# Tuning an antibody against a DUF4754 protein, swap by swap

The target is a small DUF4754 domain-containing protein. The site of interest is a mostly helical surface with an adjoining loop, and the binder is an antibody Fv made of heavy (HC) and light (LC) variable domains.

Target sequence: MKKAYAVLINELLQQYHYKKENLNSAIATAEAVRQLSLNDYAFRLSIGMEGLASVARAAGDDVSADALESLVSLCNCGEIPSPVSLEHFSA

Starting design: VH: QITLKESGPTLVKPTQTLTLTCTVSGFRLMLYIINWIRQPPGKALEWLGVIFLFGEKLYNAAFMSRLTITKDNSKNQVVLTMNNMDPVDTATYYCARTDNEFDGMFFDYWGQGTLVTVSS VL: DIQMTQSPSSLSASVGDRVTITCKASQDIRDQLAWYQQKPGKAPKLLIYDASNRFTGVPDRFSGSGYGTDFTFTISSLQPEDIATYFCQQYYSLPFTFGQGTKLEIK

Backbone model:
Amino acid sequence: MKKAYAVLINELLQQYHYKKENLNSAIATAEAVRQLSLNDYAFRLSIGMEGLASVARAAGDDVSADALESLVSLCNCGEIPSPVSLEHFSA
Amino acid sequence: QITLKESGPTLVKPTQTLTLTCTVSGFRLMLYIINWIRQPPGKALEWLGVIFLFGEKLYNAAFMSRLTITKDNSKNQVVLTMNNMDPVDTATYYCARTDNEFDGMFFDYWGQGTLVTVSS
Amino acid sequence: DIQMTQSPSSLSASVGDRVTITCKASQDIRDQLAWYQQKPGKAPKLLIYDASNRFTGVPDRFSGSGYGTDFTFTISSLQPEDIATYFCQQYYSLPFTFGQGTKLEIK
Repeated sequence: MKKAYAVLINELLQQYHYKKENLNSAIATAEAVRQLSLNDYAFRLSIGMEGLASVARAAGDDVSADALESLVSLCNCGEIPSPVSLEHFSA
Repeated sequence: QITLKESGPTLVKPTQTLTLTCTVSGFRLMLYIINWIRQPPGKALEWLGVIFLFGEKLYNAAFMSRLTITKDNSKNQVVLTMNNMDPVDTATYYCARTDNEFDGMFFDYWGQGTLVTVSS
Repeated sequence: DIQMTQSPSSLSASVGDRVTITCKASQDIRDQLAWYQQKPGKAPKLLIYDASNRFTGVPDRFSGSGYGTDFTFTISSLQPEDIATYFCQQYYSLPFTFGQGTKLEIK
């Protein structure tokens, strides 16, 4: 995956984990409300990831598109990854 | 401009089923949480229930046996169905939006409401 | 269920007056309280969320404060267009509940 996509994905992942920490710290008293709010937030971010994958595919960058689609699949399974290190991505 | 608009019958007989439609515009329904709230004449507002982005629902326990909320993102519509209506269910019914960017379940935009009278 | 009790039920004031409305929760709701304005025949409008944060586009004369069970909504200098019913809402626990409203009139 090109570094530009990794940067954007990391912003989305950081937003999700920040949201999760805020909901836990705000002590939402109904667990169902907290869990459904997190699920909804993950869904919003997965739409953004699908958009990036489509952009990469249209640009002929199949390597980035495949990596982005793999992240979408993880998010759709409820597995929200931590932000990734950028040190090994090309400029 | 963000708008929500409730539509449906204004008069319902006791025991009948109420169906109200909330039609939204100015935002993508698939990205926002929609609530139903009602106000009986001269009384406080009552929260009825909510439908989340994925279609999961939470209902006020006082109404959950009679209440169904569904949505169709392609039509920008959220539908409230309330069975076995009674004169005490006479109220103005509202749909209202929650923005999940905030951490709280408050209602940033509301419809104008529709008065539903339950009478013989 | 958490009960929200507003005071007063109605209020008359002159243009330029400072207006104060209170909400009391039957249990600790921390800062999970919103204030709404509703004019006759119109949709409610969100004014304040999380007890003290003004929503986008809300004039500076509207403010809120409180934490726990006792909450205050203030209009610092009443304007003619502020004639409305004002109500609070808690979102700390299900079901979400509302105060009965305060009808504000101009003398």

All structures and binding effects described here come from computational prediction, not from measurement. Numbering runs sequentially along each chain rather than following an antibody scheme. Each step applies one or more swaps to the template, meaning the best design so far, and is judged against it.

## Step 1: HC L58Y + HC E101D + LC L94W

Q: What do two larger aromatics and a shorter acid do to the starting design?

A: Together they are predicted to be damaging, so the start remains the template. The swaps span the binding loops CDR-H2, CDR-H3 and CDR-L3. Neither design can be placed reliably on the target, so contacts cannot explain the result.

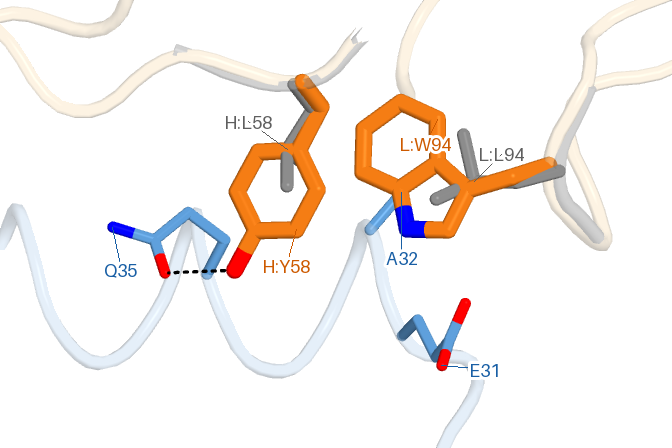
HC L58Y and LC L94W near target E31, A32 and Q35, with the old binder laid onto the new pose and old side chains in gray, new ones in orange and target residues in blue. Each close-up shows one of several predicted models, with close polar atoms joined by dashes; a bond that most other predictions lack is treated as absent in the text.

## Step 2: HC L53I

Q: Does it matter where this CDR-H2 side chain branches?

A: HC L53I leaves predicted affinity about level and is not kept. Isoleucine is similar to leucine in size and greasiness, and the binding geometry stays uncertain.

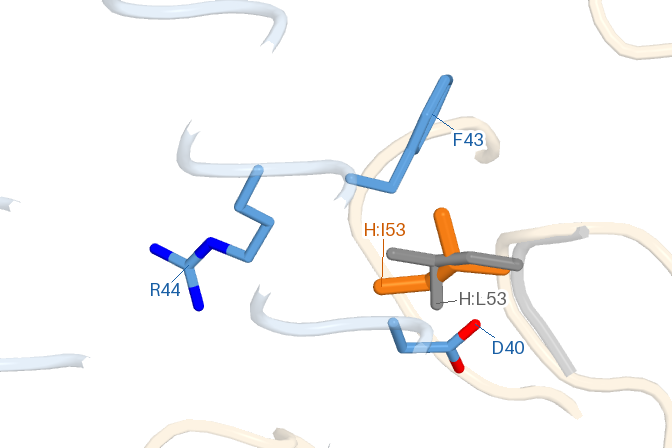
HC L53I beside target D40, F43 and R44.

## Step 3: HC F54Y

Q: What about adding a hydroxyl to the ring next door?

A: HC F54Y is predicted to be tolerated, with no gain, and the template stays. There is still no dependable pose in which to look for a hydrogen-bond partner.

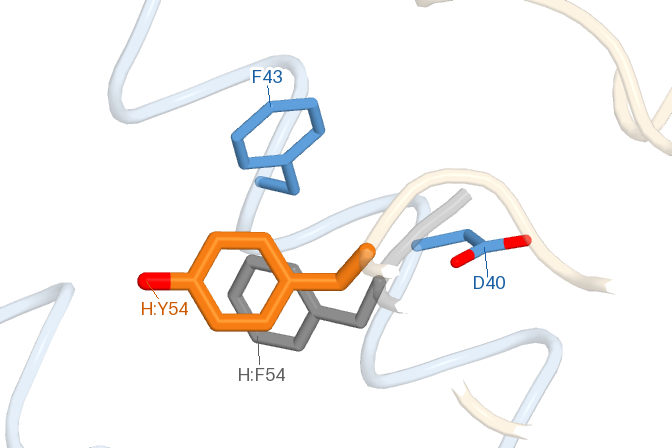
HC F54Y beside target D40 and F43.

## Step 4: HC L53M

Q: How does an unbranched side chain fare at HC 53?

A: HC L53M is expected to help, and it enters the template. The antibody now settles into a credible pose, with HC M53 resting against target D40 and F43 and making a backbone hydrogen bond to D40. Flexible methionine may fit this stretch of helix more easily than branched leucine or isoleucine.

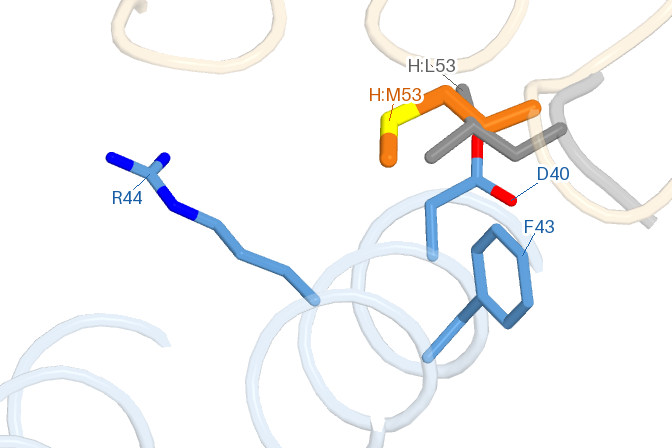
HC L53M with target D40, F43 and R44.

## Step 5: HC F54T + HC N100L

Q: What if CDR-H2 gives up a ring while CDR-H3 takes on a leucine?

A: Predicted affinity increases sharply, and both swaps carry forward. HC T54 retains the phenylalanine's contact with target F43 and its backbone hydrogen bond to D40, and also meets N39.

HC N100 lies against target Y41 and forms hydrogen bonds involving K19 and the S37 backbone. Its replacement, L100, nestles among target S37, D40 and Y41, with a backbone hydrogen bond to Y41. Next door, HC E101 gains a salt bridge to target K19. A closer fit along the helix is a plausible cause, though neither swap can be credited alone.

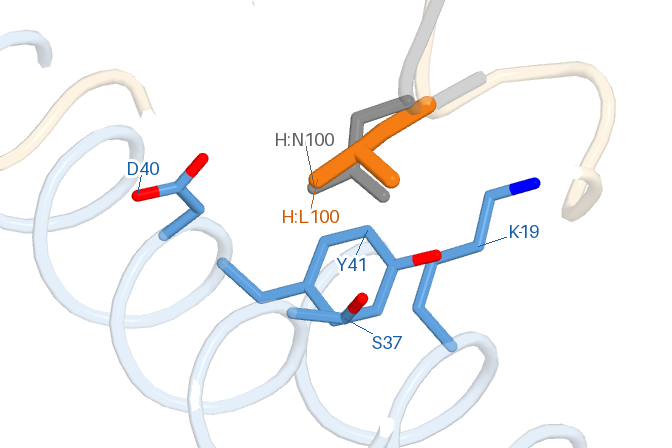
HC N100L with target K19, S37, D40 and Y41.

## Step 6: HC K57Y + HC L58F + LC F96R

Q: What happens with two new rings in CDR-H2 and an arginine in CDR-L3?

A: The combination is expected to hurt and is dropped. HC 57 only grazes target L36 either way. HC L58 covers target A32, V33 and L36, whereas F58 misses L36, and LC 96 trades a faint contact with target V33 for one with T29.

Elsewhere, HC M105 loses target V33 and HC L100 loses S37, although other contacts form with S37 and F43. Poorer coverage of the target's hydrophobic patch around V33 may be the cost.

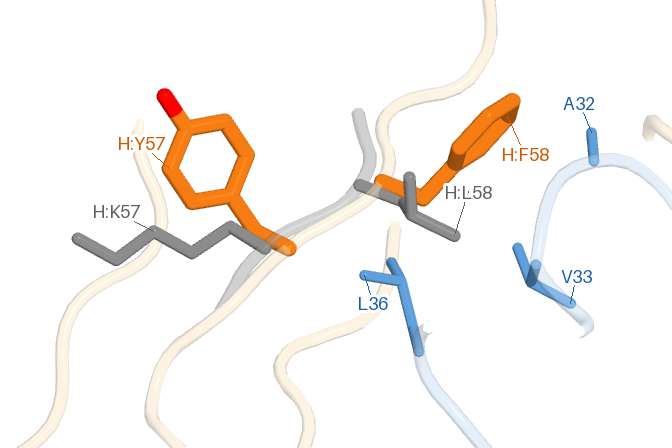
HC L58F and HC K57Y near target A32, V33 and L36.

## Step 7: LC Y92F

Q: Does this CDR-L3 tyrosine need its hydroxyl?

A: LC Y92F is predicted to be tolerated, and the template is unchanged. Either ring leans on A28 in the target's loop, whose methyl side chain has no use for a hydroxyl.

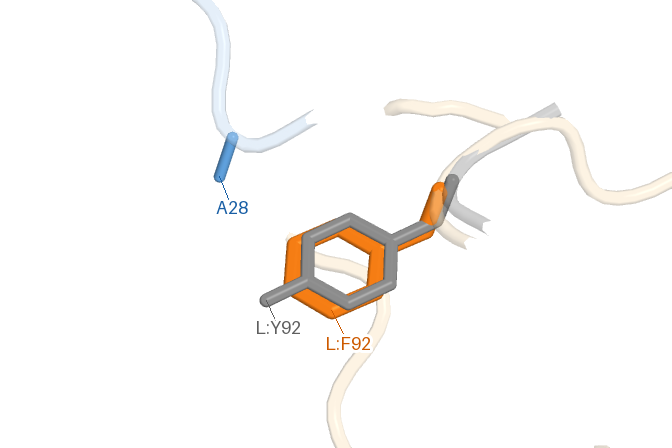
LC Y92F next to target A28.

## Step 8: HC F52K

Q: HC F52 sits near an acidic target residue, so what does lysine do there?

A: Predicted affinity decreases steeply with HC F52K, and the swap is discarded. The phenylalanine lies across target L36 and D40, while the lysine variant has no reliable pose. A slim, flexible chain probably cannot replace that flat surface, even with a complementary charge.

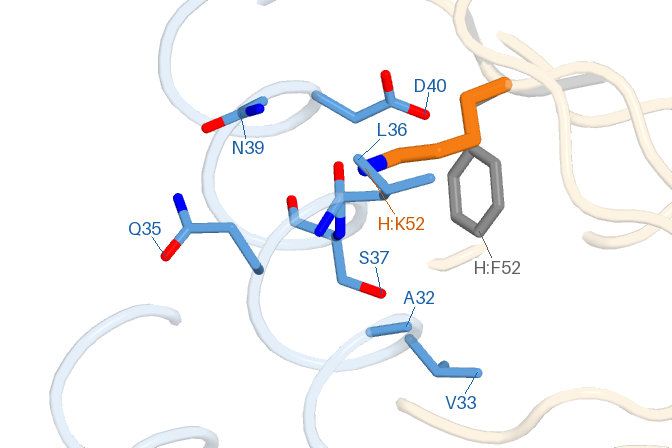
HC F52K laid onto the earlier design's pose, near target L36, S37, N39 and D40.

## Step 9: LC Y92W + LC F96N

Q: How does CDR-L3 respond to enlarging one ring and removing another?

A: This pair is predicted to be damaging, so the template stands. LC W92 touches target A28 just as tyrosine does, but LC N96 gives up a light contact with V33. HC M105 also loses target V33, while HC M30 picks up F43. As in step 6, uncovering V33 may be responsible.

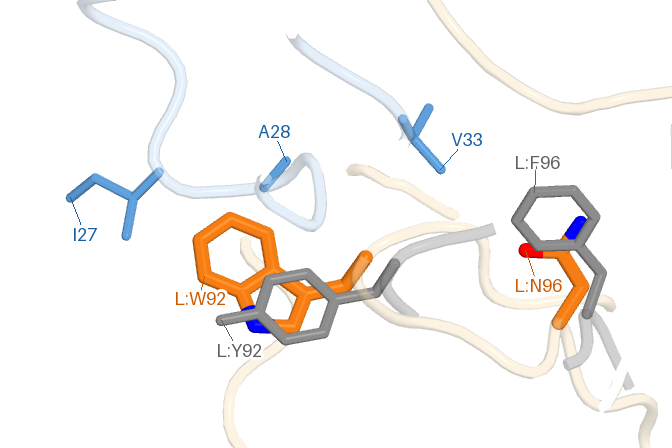
LC Y92W and LC F96N with target I27, A28 and V33.

## Step 10: HC F52R

Q: What does arginine do at HC 52?

A: HC F52R is predicted to be tolerated, but it does not displace the template. Arginine preserves the packing against target L36 and D40, adding a hydrogen bond to S37 and a salt bridge to D40. Its flat guanidinium group may stand in for a ring in a way lysine cannot.

Neighbors in CDR-H2 gain contacts too, but losses in CDR-H3 may offset them. HC L100 loses target S37 and its bond to Y41, and HC E101 loses its salt bridge to target K19.

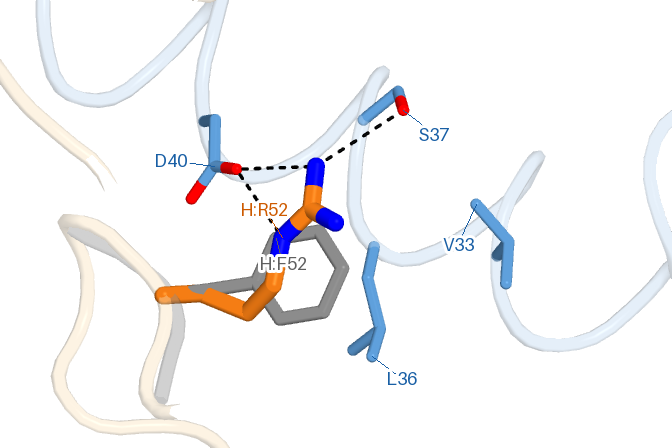
HC F52R with target V33, L36, S37 and D40.

## Step 11: HC D103Y + LC R30V + LC Q32Y

Q: What comes of replacing three polar side chains with more hydrophobic ones?

A: Predicted affinity hardly moves, and none of the swaps is kept. HC D103 makes a salt bridge to target K19 and a hydrogen bond to Y41. Tyrosine instead lies against both and against target N22, to which it hydrogen-bonds. In CDR-L1, LC V30 loosens the contact with target A28 as LC Y32 takes it up. New packing seems roughly to balance the lost polar bonds.

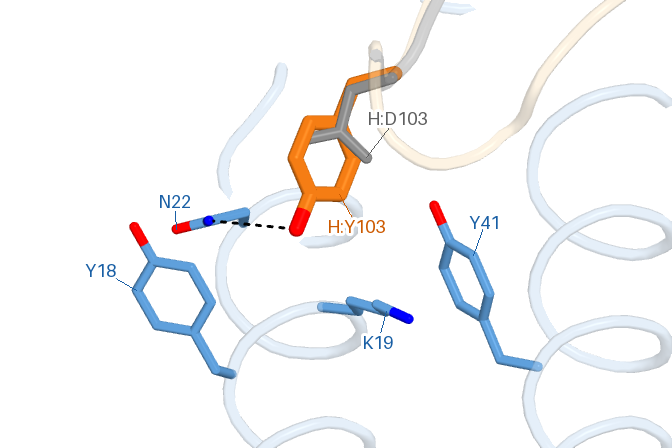
HC D103Y among target Y18, K19, N22 and Y41.

## Step 12: HC M30I + HC F52Y + LC R30S

Q: How do isoleucine in CDR-H1, tyrosine in CDR-H2 and serine in CDR-L1 work together?

A: The trio is predicted to be advantageous and joins the template. HC I30 keeps methionine's contact with target I47 and adds F43, while HC Y52 covers target L36 and D40 as before. LC S30 lets go of target A28, and HC E101 loses its salt bridge to K19. Fuller coverage of the hydrophobic F43 and I47 pair could explain the gain, but no swap is tested alone.

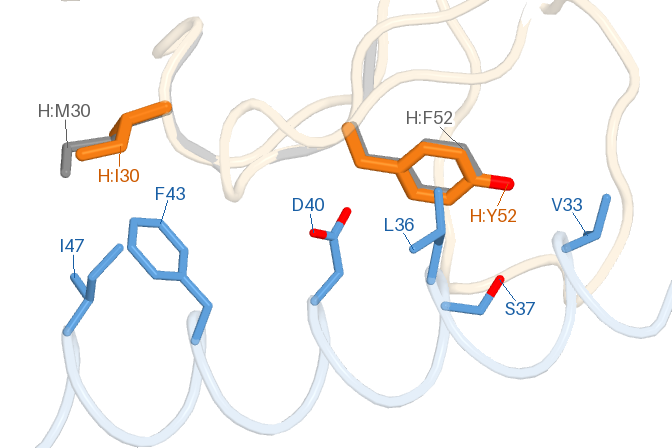
HC F52Y and HC M30I with target L36, D40, F43 and I47.

## Step 13: HC Y52H + HC M53E

Q: What do histidine and glutamate do side by side in CDR-H2?

A: They are expected to hurt badly and are not kept. The template's residues cover target L36, D40 and F43, whereas the variant cannot be placed with confidence. Glutamate would put a negative charge beside target D40, a likely source of repulsion, though the smaller histidine ring may contribute.

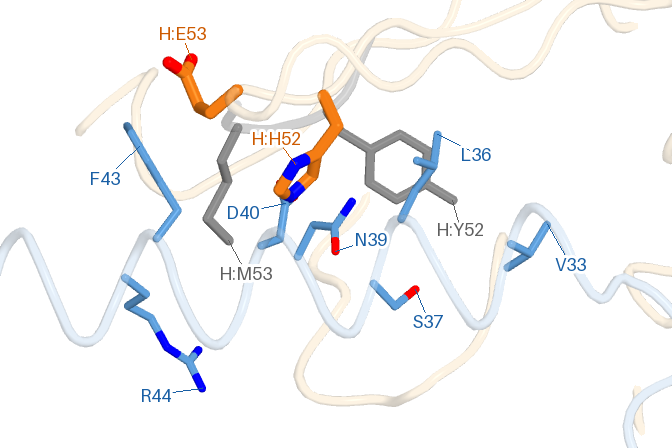
HC Y52H and HC M53E laid onto the earlier design's pose, near target L36, D40, F43 and R44.

## Step 14: HC Y52F + HC M53L + HC L100D

Q: What if HC 52 and 53 revert to their starting residues while HC 100 becomes acidic?

A: Predicted affinity decreases, and the template holds. HC F52 and L53 maintain the existing contacts, with L53 also reaching target R44. HC D100 forms a salt bridge to R44, but it loses leucine's packing against target S37 and D40 and brings its charge close to D40. That repulsion may matter, although the accompanying swaps could also account for the decline.

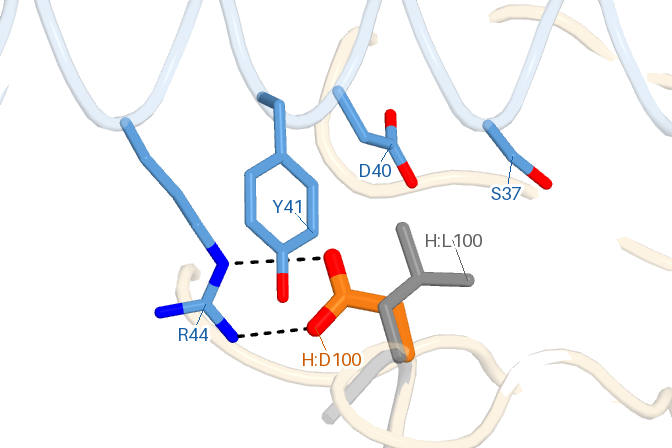
HC L100D with target S37, D40, Y41 and R44.

## Step 15: HC Y52N + HC E56R + HC L100Q

Q: How does the interface take two amides and a charge reversal?

A: The set is predicted to be damaging and is left behind. HC N52 keeps tyrosine's packing partners and adds hydrogen bonds to target N39, D40 and the L36 backbone. HC Q100 bonds to target S37 and D40 but loses Y41. HC R56 still touches target N39, without glutamate's hydrogen bond to it or its contact with L36. The new bonds probably repay too little for the lost nonpolar surface and the water they displace.

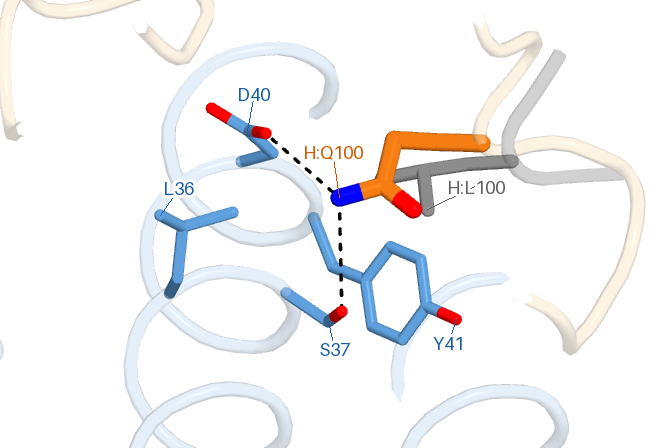
HC L100Q with target L36, S37, D40 and Y41.

## Step 16: HC M53L + HC L58I

Q: What is the effect of two conservative hydrophobic swaps in CDR-H2?

A: Predicted affinity decreases greatly, so neither is adopted. HC I58 still meets target A32, V33 and L36, and HC L53 keeps methionine's partners while adding R44, so their own contacts do not explain the drop. However, HC T54 loses target N39 and its backbone hydrogen bond to D40, suggesting that altered branching shifts the loop.

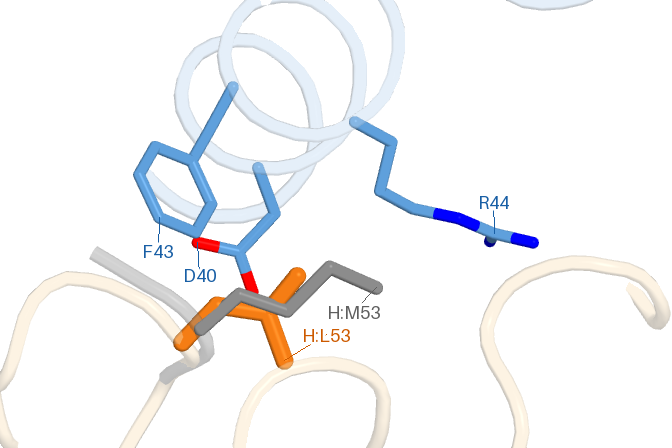
HC M53L beside target D40, F43 and R44.

## Step 17: HC Y52F + HC M53L + HC T54L

Q: What happens when three consecutive CDR-H2 residues become more hydrophobic?

A: These swaps are expected to hurt severely, and the template is retained. All three positions keep their partners, and HC L53 again reaches target R44. Nearby, hydrogen bonds disappear between HC E56 and target N39 and between HC D103 and target Y41, while backbone bonds to K19 rearrange. These shifts only partly explain so large a loss. HC M53L is shared with steps 14 and 16, and step 4 independently favors methionine, making it a likely contributor.

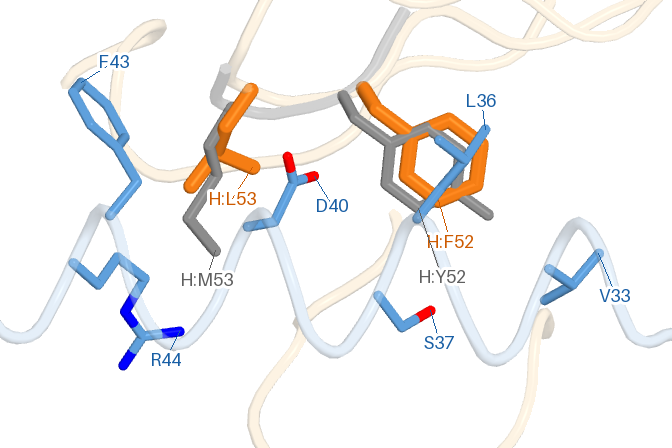
HC M53L and HC Y52F with target L36, D40, F43 and R44.

## The resulting design

The best design overall is the template from step 12, with predicted affinity far above that of the start. It carries HC M30I + HC F52Y + HC L53M + HC F54T + HC N100L + LC R30S. Confidence in its modelled interface is moderate.

Final design: VH: QITLKESGPTLVKPTQTLTLTCTVSGFRLILYIINWIRQPPGKALEWLGVIYMTGEKLYNAAFMSRLTITKDNSKNQVVLTMNNMDPVDTATYYCARTDLEFDGMFFDYWGQGTLVTVSS VL: DIQMTQSPSSLSASVGDRVTITCKASQDISDQLAWYQQKPGKAPKLLIYDASNRFTGVPDRFSGSGYGTDFTFTISSLQPEDIATYFCQQYYSLPFTFGQGTKLEIK

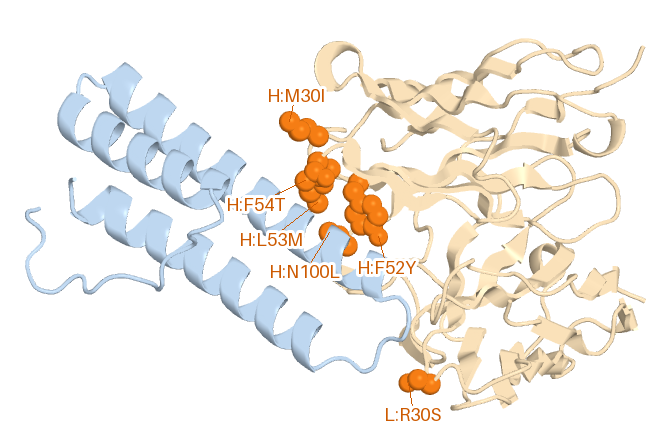
The whole final complex, with the target in pale blue, the binder in pale orange and the side chains that differ from the start as orange spheres.

## What this target wants from a binder

The predictions favor close packing along the target helix from L36 to I47, supplied by the heavy chain. The clearest single preference is flexible methionine at HC 53, against target D40 and F43. HC 52 suits a large side chain with a flat face, such as tyrosine or phenylalanine, with arginine tolerated. Threonine at HC 54, leucine at HC 100 and isoleucine at HC 30 complete this surface, though each is supported only in combination.

Around that core, HC L58, HC M105, LC L94 and LC F96 cover the hydrophobic patch at target V33. Polar contacts link HC E56 to target N39, HC E101 to target R44 and HC D103 to target K19, although the last appears replaceable by packing. The light-chain contacts near target A28 look forgiving.

The predictions disfavor lysine at HC 52 and branched residues at HC 53. They also disfavor combinations that put an acid beside target D40, uncover V33 or trade central packing for extra hydrogen bonds.